Scientist: The target is a bacterial restriction alleviation protein of the Lar family: MKKIKCISPDETFFIYKTAFSGYVCPVCGEAGLKERPYDDDGSPSFEMCTCGFEFGFDDSPLASKEAVNGIKENWKRWRVKVIEEAATNRESLKQLEANLRNINIRLAFDLIPVEIEKDEQDGTGQRR

The starting binder is a nanobody: EVQLVESGGGLVQAGGSLRLSCVASGITLGNHLMAWYRQPPGNERDWVATIVRTSTNYADSVKGRFTVSRDNAKNTLYLQMNSLEPEDTATYYCWDYVYDIWGQGTLVTVSS

Predicted starting complex, target first:
């Protein structure tokens, strides 16, 4: 999995690319995007992931009244919805857990998303 | 400018009750994933309870005794703690997943 840096006027964030030509949804980790979700300058693709998140719409308070300032914050708000929906079905939850590993996220035992490599590399305290 | 502020901690006898509050400012909590953690003296921070839009979860050690709730009109998260035991002695923190911010903590001391 390749991590790609994006720098918009207000925010720096990362997206992921598979070794086999697919882009990964930064919200749910699904590896089936047709287009790169954001360019190097943060410009969105306007593609909708199967999780329902539309790049350029659901991350923009200028476009969506439900959106907040901050691209990563909008991803996290949507990710909570995706987790809650998946939690009602064991197979869906297993698939989501696998997808979230594509973006370096594991679900803690209470379904709290936690970044994997940051905790190991920085030597920070564990979240439970 | 975004802050979480806990309150309601104090000294209580075993078997007693306390209600902790976590007031948010600079953000609207709404349907954020939020959690209570606690740190016993000299120990690691332990998960206590989580609230999301439609559900709550609890650590086994507090299940049936603690209740997490949210009042969106007051932008406040609560932890109702009943049947307190000396092992519940800790500094209690609230946390918001979306902004990855913590409150300052409120100390709960349960005496035998």
């Amino acid at each position: 999995m390749k991590k790609i840096k994006c720098i918009s006027p207000d925010e720096t964030f990362f997206i992921y690319k598979t070794a086999f030509s697919g882009y990964v949804c930064p919200v749910c980790g699904e590896a089936g995007l047709k287009e790169r979700p954001y360019d190097d300058d943060g410009s969105p693709s306007f593609e909708m992931c199967t999780c329902g998140f539309e790049f350029g719409f659901d991350d923009s308070p200028l476009a969506s009244k439900e959106a907040v300032n901050g691209i990563k914050e909008n991803w996290k708000r949507w990710r909570v919805k995706v987790i809650e929906e998946a939690a009602t079905n064991r197979e869906s939850l297993k698939q989501l857990e696998a997808n979230l590993r594509n973006i370096n996220i594991r679900l803690a035992f209470d379904l709290i998303p936690v970044e994997i490599e940051k905790d190991e590399q920085d030597g920070t305290g564990q979240r439970r | 400018e975004v802050q979480l502020v806990e309150s309601g901690g104090g000294l209580v006898q075993a078997g007693g009750s306390l209600r902790l509050s976590c007031v948010a400012s600079g953000i609207t909590l709404g349907n954020h994933l939020m959690a209570w953690y606690r740190q016993p003296p000299g120990n690691e921070r332990d998960w206590v309870a989580t609230i999301v839009r439609t559900s709550t979860n609890y650590a086994d050690s507090v299940k049936g005794r603690f209740t997490v709730s949210r009042d969106n009109a007051k932008n406040t998260l609560y932890l109702q703690m009943n049947s307190l035991e000396p092992e519940d002695t800790a500094t209690y923190y609230c946390w918001d997943y979306v902004y990855d911010i913590w409150g300052q903590g409120t100390l709960v001391t349960v005496s035998s």

Where does it sit?

Colleague: On a helical stretch of the target from Glu73 to Thr88 and a loop from Phe109 to Pro113. Numbering is sequential along each chain, not by an antibody scheme. Structures and outcomes alike are computed rather than measured, with each effect resting on how a predicted interface is rated.

Scientist: What about methionine in place of the binder's Leu33, phenylalanine in place of Arg53 and phenylalanine in place of Tyr97?

Colleague: Leu33 in CDR1 touches target Val80 and Ile112, and Arg53 in CDR2 forms a salt bridge with target Glu84. Tyr97 in CDR3 lies against target Lys76, Val80 and Pro113, hydrogen-bonding to Lys76 and Arg79. Computed binding goes down sharply. No reliable pose emerges, and no single change can be blamed.

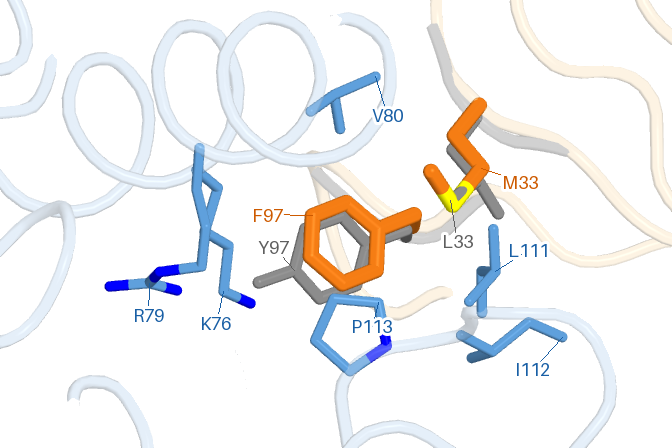
Phenylalanine in place of Tyr97 and methionine in place of Leu33, overlaid on the earlier pose near target Val80, with old side chains gray, new ones orange and target residues blue. Dashes in these pictures mark polar contacts in a single prediction; the text counts only contacts that most of the models share.

Scientist: And just isoleucine in place of Leu33, beside target Val80 and Ile112?

Colleague: The modelled interface deteriorates badly, leaving the pose uncertain. Both residues are hydrophobic, so branching nearer the backbone probably spoils the fit.

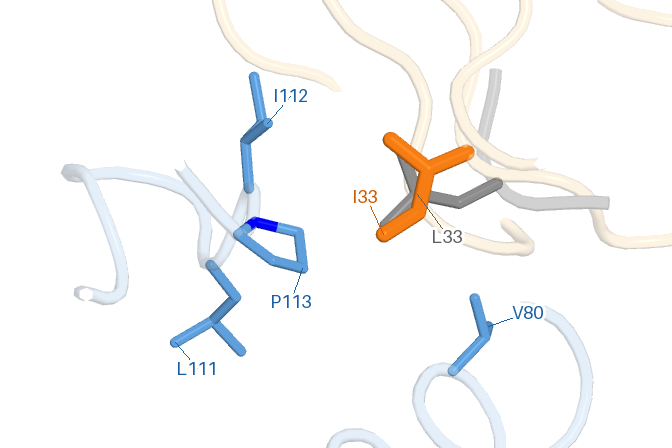
Isoleucine in place of Leu33, near target Val80 and Ile112.

Scientist: Alanine in place of Asp100?

Colleague: This CDR3 aspartate only grazes target Lys76. The change is predicted to diminish binding greatly, with no dependable pose. So faint a contact doesn't explain that.

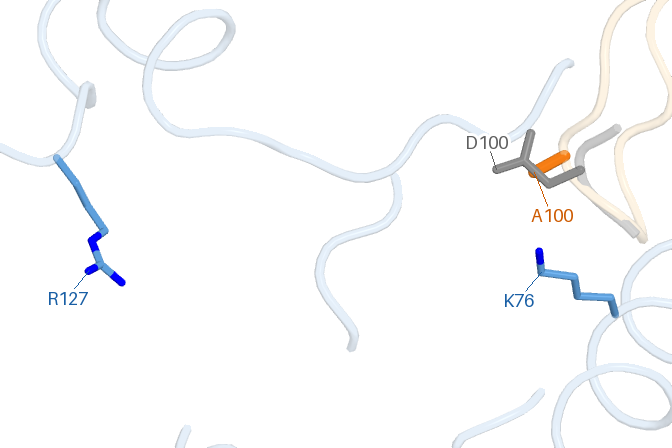
Alanine in place of Asp100, with target Lys76 and Arg127.

Scientist: Arginine in place of both Leu33 and Tyr97?

Colleague: Both original residues rest on target Val80. Computed binding drops steeply, and the binder finds no clear placement. Positive charges probably suit neither that hydrophobic patch nor the target's nearby Lys76 and Arg79.

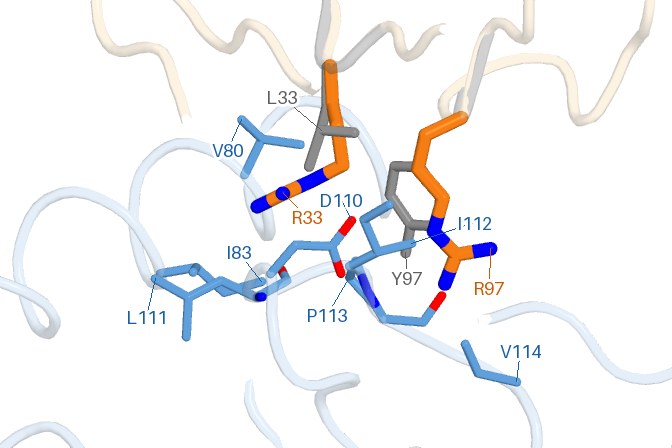
Arginine in place of Leu33 and Tyr97, overlaid on the earlier pose near target Val80 and Ile112.

Scientist: Isoleucine in place of Asn57, with proline in place of Tyr99?

Colleague: Asn57 in CDR2 brushes target Asp110, and Tyr99 in CDR3 leans on target Glu73. The modelled interface improves, making this the current lead. Ile57 lies against target Asp110 and Leu111, while Pro99 has no lasting contact. Binder Tyr37 and Thr50 gain contacts with the target loop, though binder His32 loses its hydrogen bond to target Arg77. Better loop packing may be responsible, but neither change is isolated.

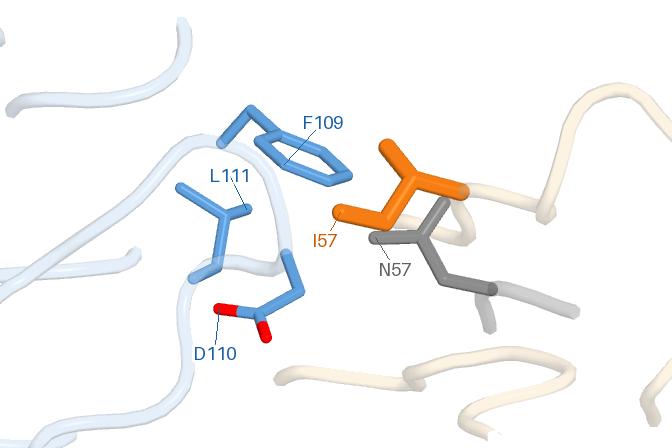
Isoleucine in place of Asn57, near target Asp110 and Leu111.

Scientist: Isoleucine in place of Ser55?

Colleague: This CDR2 serine hardly reaches target Glu84. The change is predicted to boost binding and joins the current lead. Ile55 rests against that glutamate, probably covering its nonpolar stem.

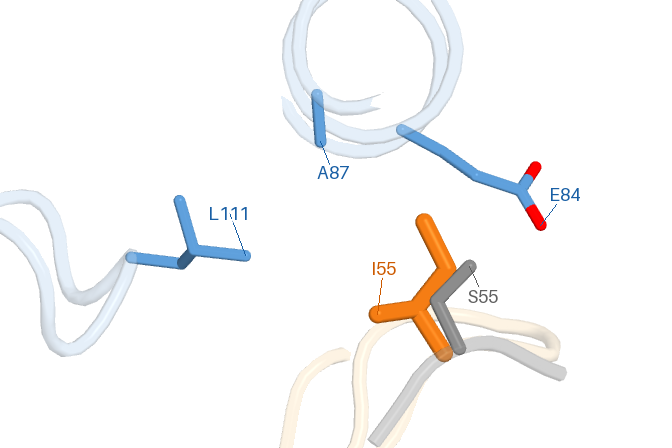
Isoleucine in place of Ser55, near target Glu84 and Ala87.

Scientist: Phenylalanine in place of Leu33, leucine in place of Ile55 and histidine in place of Val98?

Colleague: Leu33 now touches target Val80 and Pro113, and Ile55 target Glu84. Val98 in CDR3 meets target Glu73 and Arg77, with a backbone hydrogen bond to Lys76. Computed binding falls a long way. The binder sits differently, with Phe33 on target Leu93 and Leu107 and the other two disengaged. The added bulk may not fit the original site.

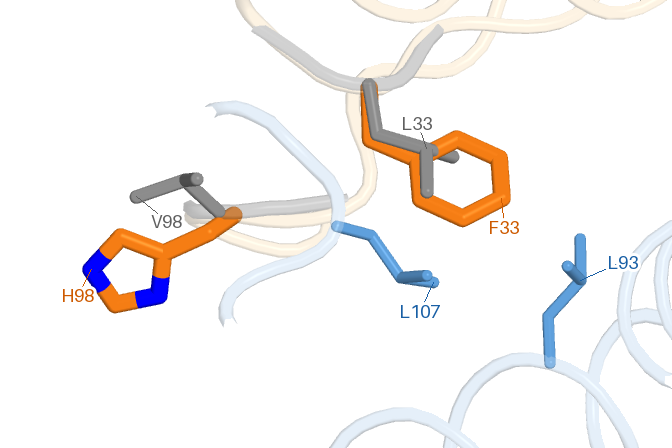
Phenylalanine in place of Leu33 and histidine in place of Val98, with target Leu93 and Leu107 and the old binder overlaid on the new pose.

Scientist: Glycine in place of Arg53?

Colleague: The arginine lies along target Val80, Lys81 and Glu84, keeping its salt bridge. The modelled interface deteriorates. Gly53 only skims target Glu84 and Ala87, the pose shifts, and binder Leu33 leaves target Val80. In this design, arginine seems to help hold the pose.

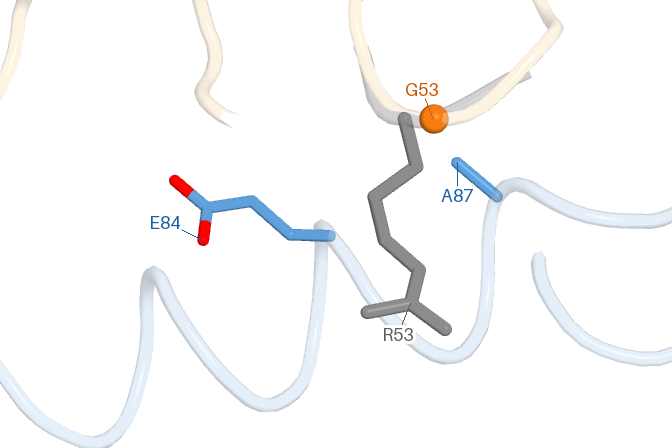
Glycine in place of Arg53, near target Glu84 and Ala87, with the old binder overlaid on the new pose.

Scientist: Isoleucine in place of Val52, with tyrosine in place of Arg53?

Colleague: Val52 touches target Glu84 and Leu111, next to the arginine's salt bridge. The pair is predicted to diminish binding severely. No trustworthy pose remains, perhaps because CDR2 becomes crowded.

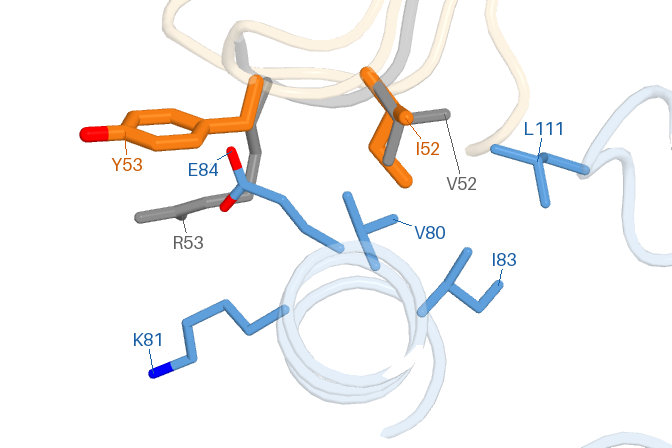
Tyrosine in place of Arg53 and isoleucine in place of Val52, overlaid on the earlier pose near target Glu84 and Leu111.

Scientist: Leucine in place of Tyr97, with glutamine in place of Val98?

Colleague: Both original residues grip the helix around target Lys76. Computed binding goes far down. In a different pose, Leu97 lies near target Leu93 and Leu107, and Gln98 on target Phe109, suggesting that the CDR3 anchor is lost.

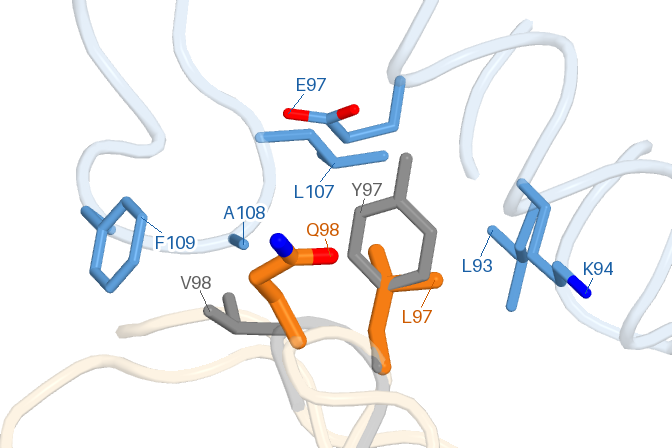
Leucine in place of Tyr97 and glutamine in place of Val98, near target Leu93 and Phe109, with the old binder overlaid on the new pose.

Scientist: Asparagine in place of Thr50, with glutamine in place of Tyr97?

Colleague: Thr50 in CDR2 hydrogen-bonds to the backbone of target Asp110, while Tyr97 spans helix and loop. The modelled interface deteriorates greatly, without a settled pose. Losing tyrosine is a plausible cause, though it never changes alone.

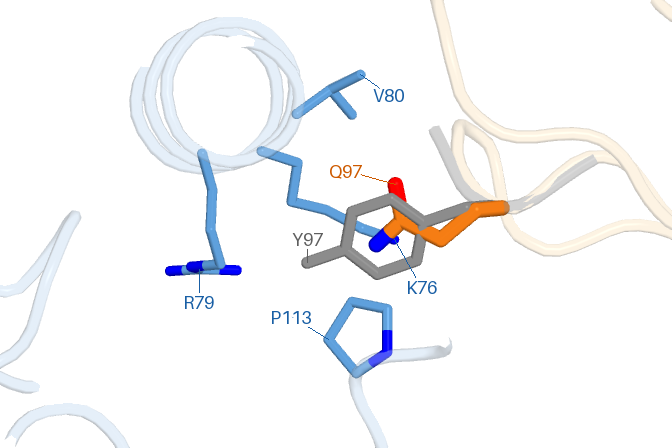
Glutamine in place of Tyr97, overlaid on the earlier pose near target Lys76 and Arg79.

Scientist: Serine in place of Thr54?

Colleague: This CDR2 threonine hydrogen-bonds to target Glu84 through backbone and side chain. Computed binding is essentially unchanged, so the current lead stays. Serine keeps both bonds, suggesting the methyl group is dispensable here.

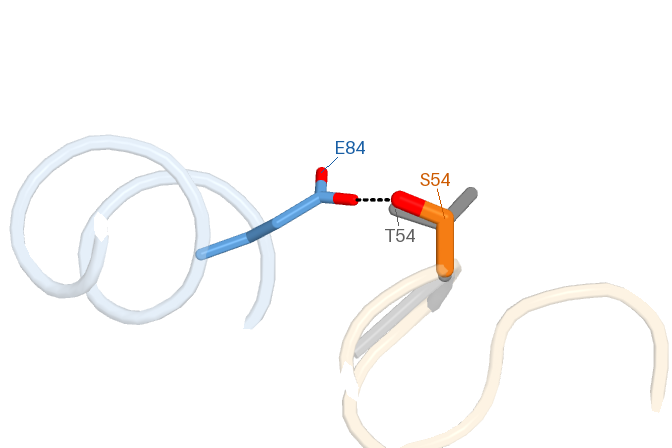
Serine in place of Thr54, beside target Glu84.

Scientist: Glycine in place of Arg53, serine in place of Thr54 and glutamate in place of Pro99, all together?

Colleague: Arg53 and Thr54 both engage target Glu84, while Pro99 has no regular partner. Computed binding goes up, and all three enter the current lead. Gly53 grazes target Glu84, Ser54 keeps the backbone bond, and binder Ile55 gains target Ala87. Glu99 sits near the like-charged target Glu73, so the contacts don't readily explain the gain. Since glycine alone hurts and serine alone is neutral, either Glu99 or the combination presumably matters.

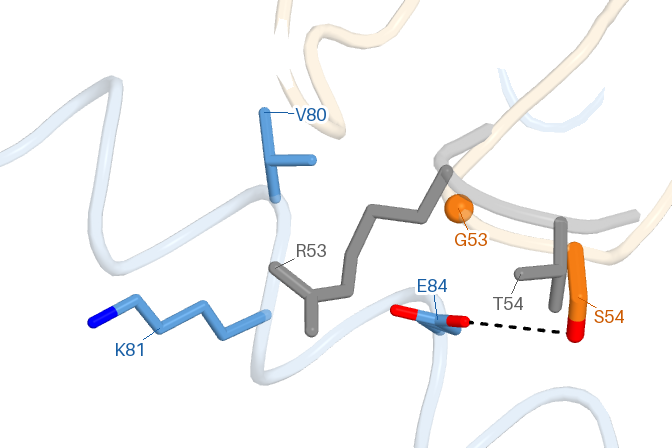
Glycine in place of Arg53 and serine in place of Thr54, near target Val80, Lys81 and Glu84.

Scientist: Isoleucine in place of Leu29, threonine in place of Ser54 and serine in place of Ile55?

Colleague: Leu29 in CDR1 makes no consistent contact, Ser54 bonds to target Glu84, and Ile55 covers target Glu84 and Ala87. These changes are predicted to diminish binding. Ile29 stays uninvolved and the other two merely brush the helix, so the lost packing and hydrogen bond probably account for it.

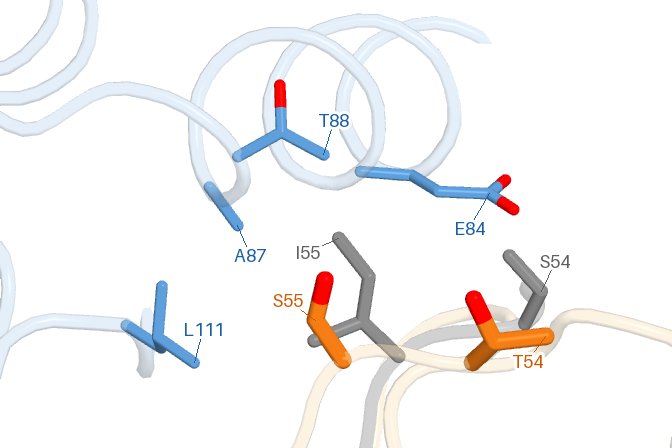
Serine in place of Ile55 and threonine in place of Ser54, near target Glu84, Ala87 and Thr88.

Scientist: Asparagine in place of Val52?

Colleague: The valine rests on target Glu84. The modelled interface deteriorates. Asn52 keeps that contact and hydrogen-bonds to the backbone of target Val80, but binder Ile55 comes off the glutamate. The new bond may not repay burying a polar group.

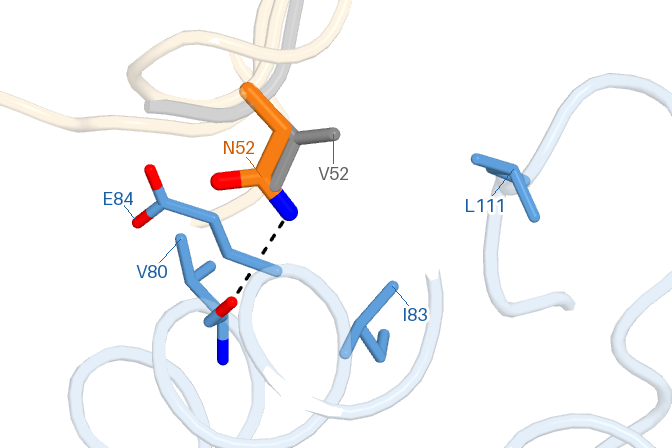
Asparagine in place of Val52, near target Val80 and Glu84.

Scientist: Isoleucine in place of Ala35?

Colleague: This CDR1 alanine just reaches target Ile112. Computed binding goes down markedly. Ile35 presses on that residue and binder Glu99 gains a salt bridge to target Arg77, while binder Val98 leaves target Glu73. Crowding is possible, but the contacts don't explain so large a loss.

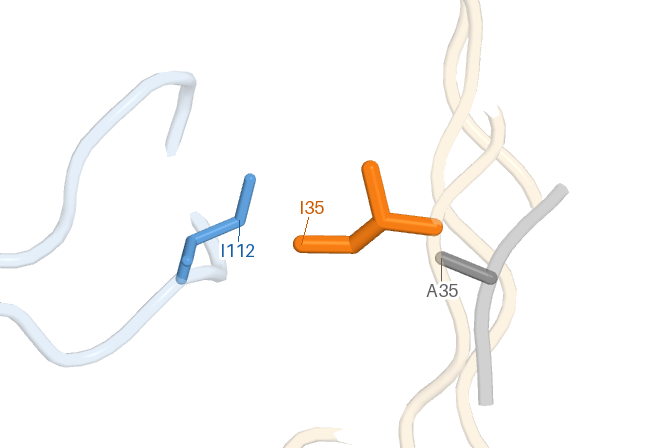
Isoleucine in place of Ala35, beside target Ile112.

Scientist: Phenylalanine in place of Thr50, with leucine in place of Ile57?

Colleague: Thr50 now skims target Ile112, and Ile57 sits on target Leu111. The modelled interface deteriorates heavily. Both new residues meet target Phe109, the pose shifts, and binder Ser54 and Val98 lose helix contacts. Repacking the loop may pull the binder out of register.

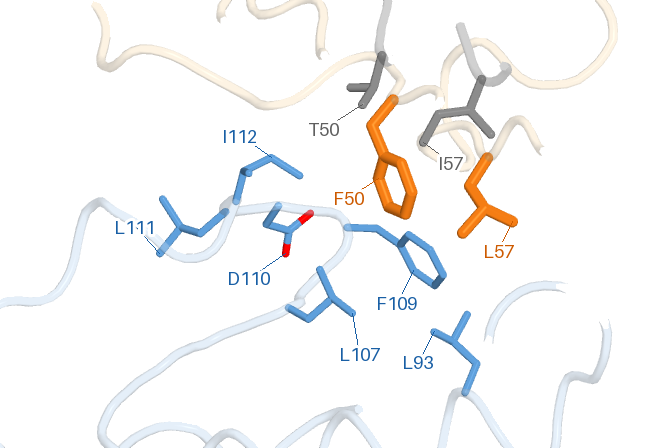
Leucine in place of Ile57 and phenylalanine in place of Thr50, near target Phe109 and Leu111.

Scientist: Which design is best overall?

Colleague: The one carrying Gly53, Ser54, Ile55, Ile57 and Glu99. Its interface is confidently modelled, and its predicted binding is far better than at the start: EVQLVESGGGLVQAGGSLRLSCVASGITLGNHLMAWYRQPPGNERDWVATIVGSITIYADSVKGRFTVSRDNAKNTLYLQMNSLEPEDTATYYCWDYVEDIWGQGTLVTVSS

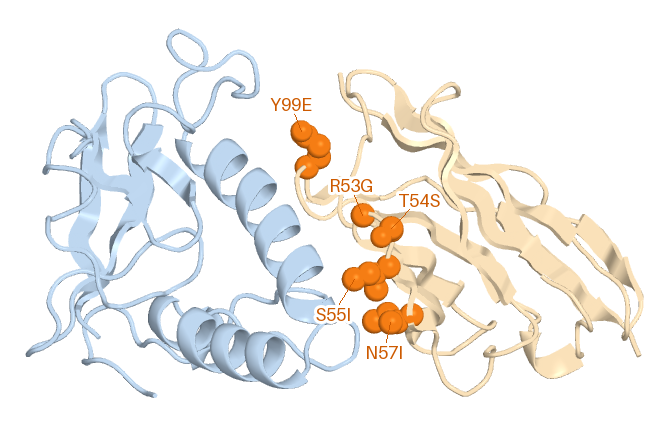
The final complex, with the target pale blue, the binder pale orange and side chains that differ from the start as orange spheres.

Scientist: So what does this target want from a binder?

Colleague: The predictions favor closely fitted packing across helix and loop. That means keeping binder Leu33 on target Val80, Tyr97 and Val98 around target Lys76, and the aromatic Trp47 and Trp95 on target Phe109 and Ile112. In CDR2, they favor branched hydrophobic residues, with Val52 and Ile55 against target Glu84 and Ile57 on target Leu111, plus a backbone hydrogen bond from position 54 to that glutamate.

They disfavor reshaping binder position 33, adding bulk at 35, putting polar asparagine at 52 or trimming Asp100 to alanine. Every design replacing Tyr97 also fares poorly, though always alongside other changes. Glycine at 53 is favored only in company with Ser54 and Glu99, so those three are best carried together.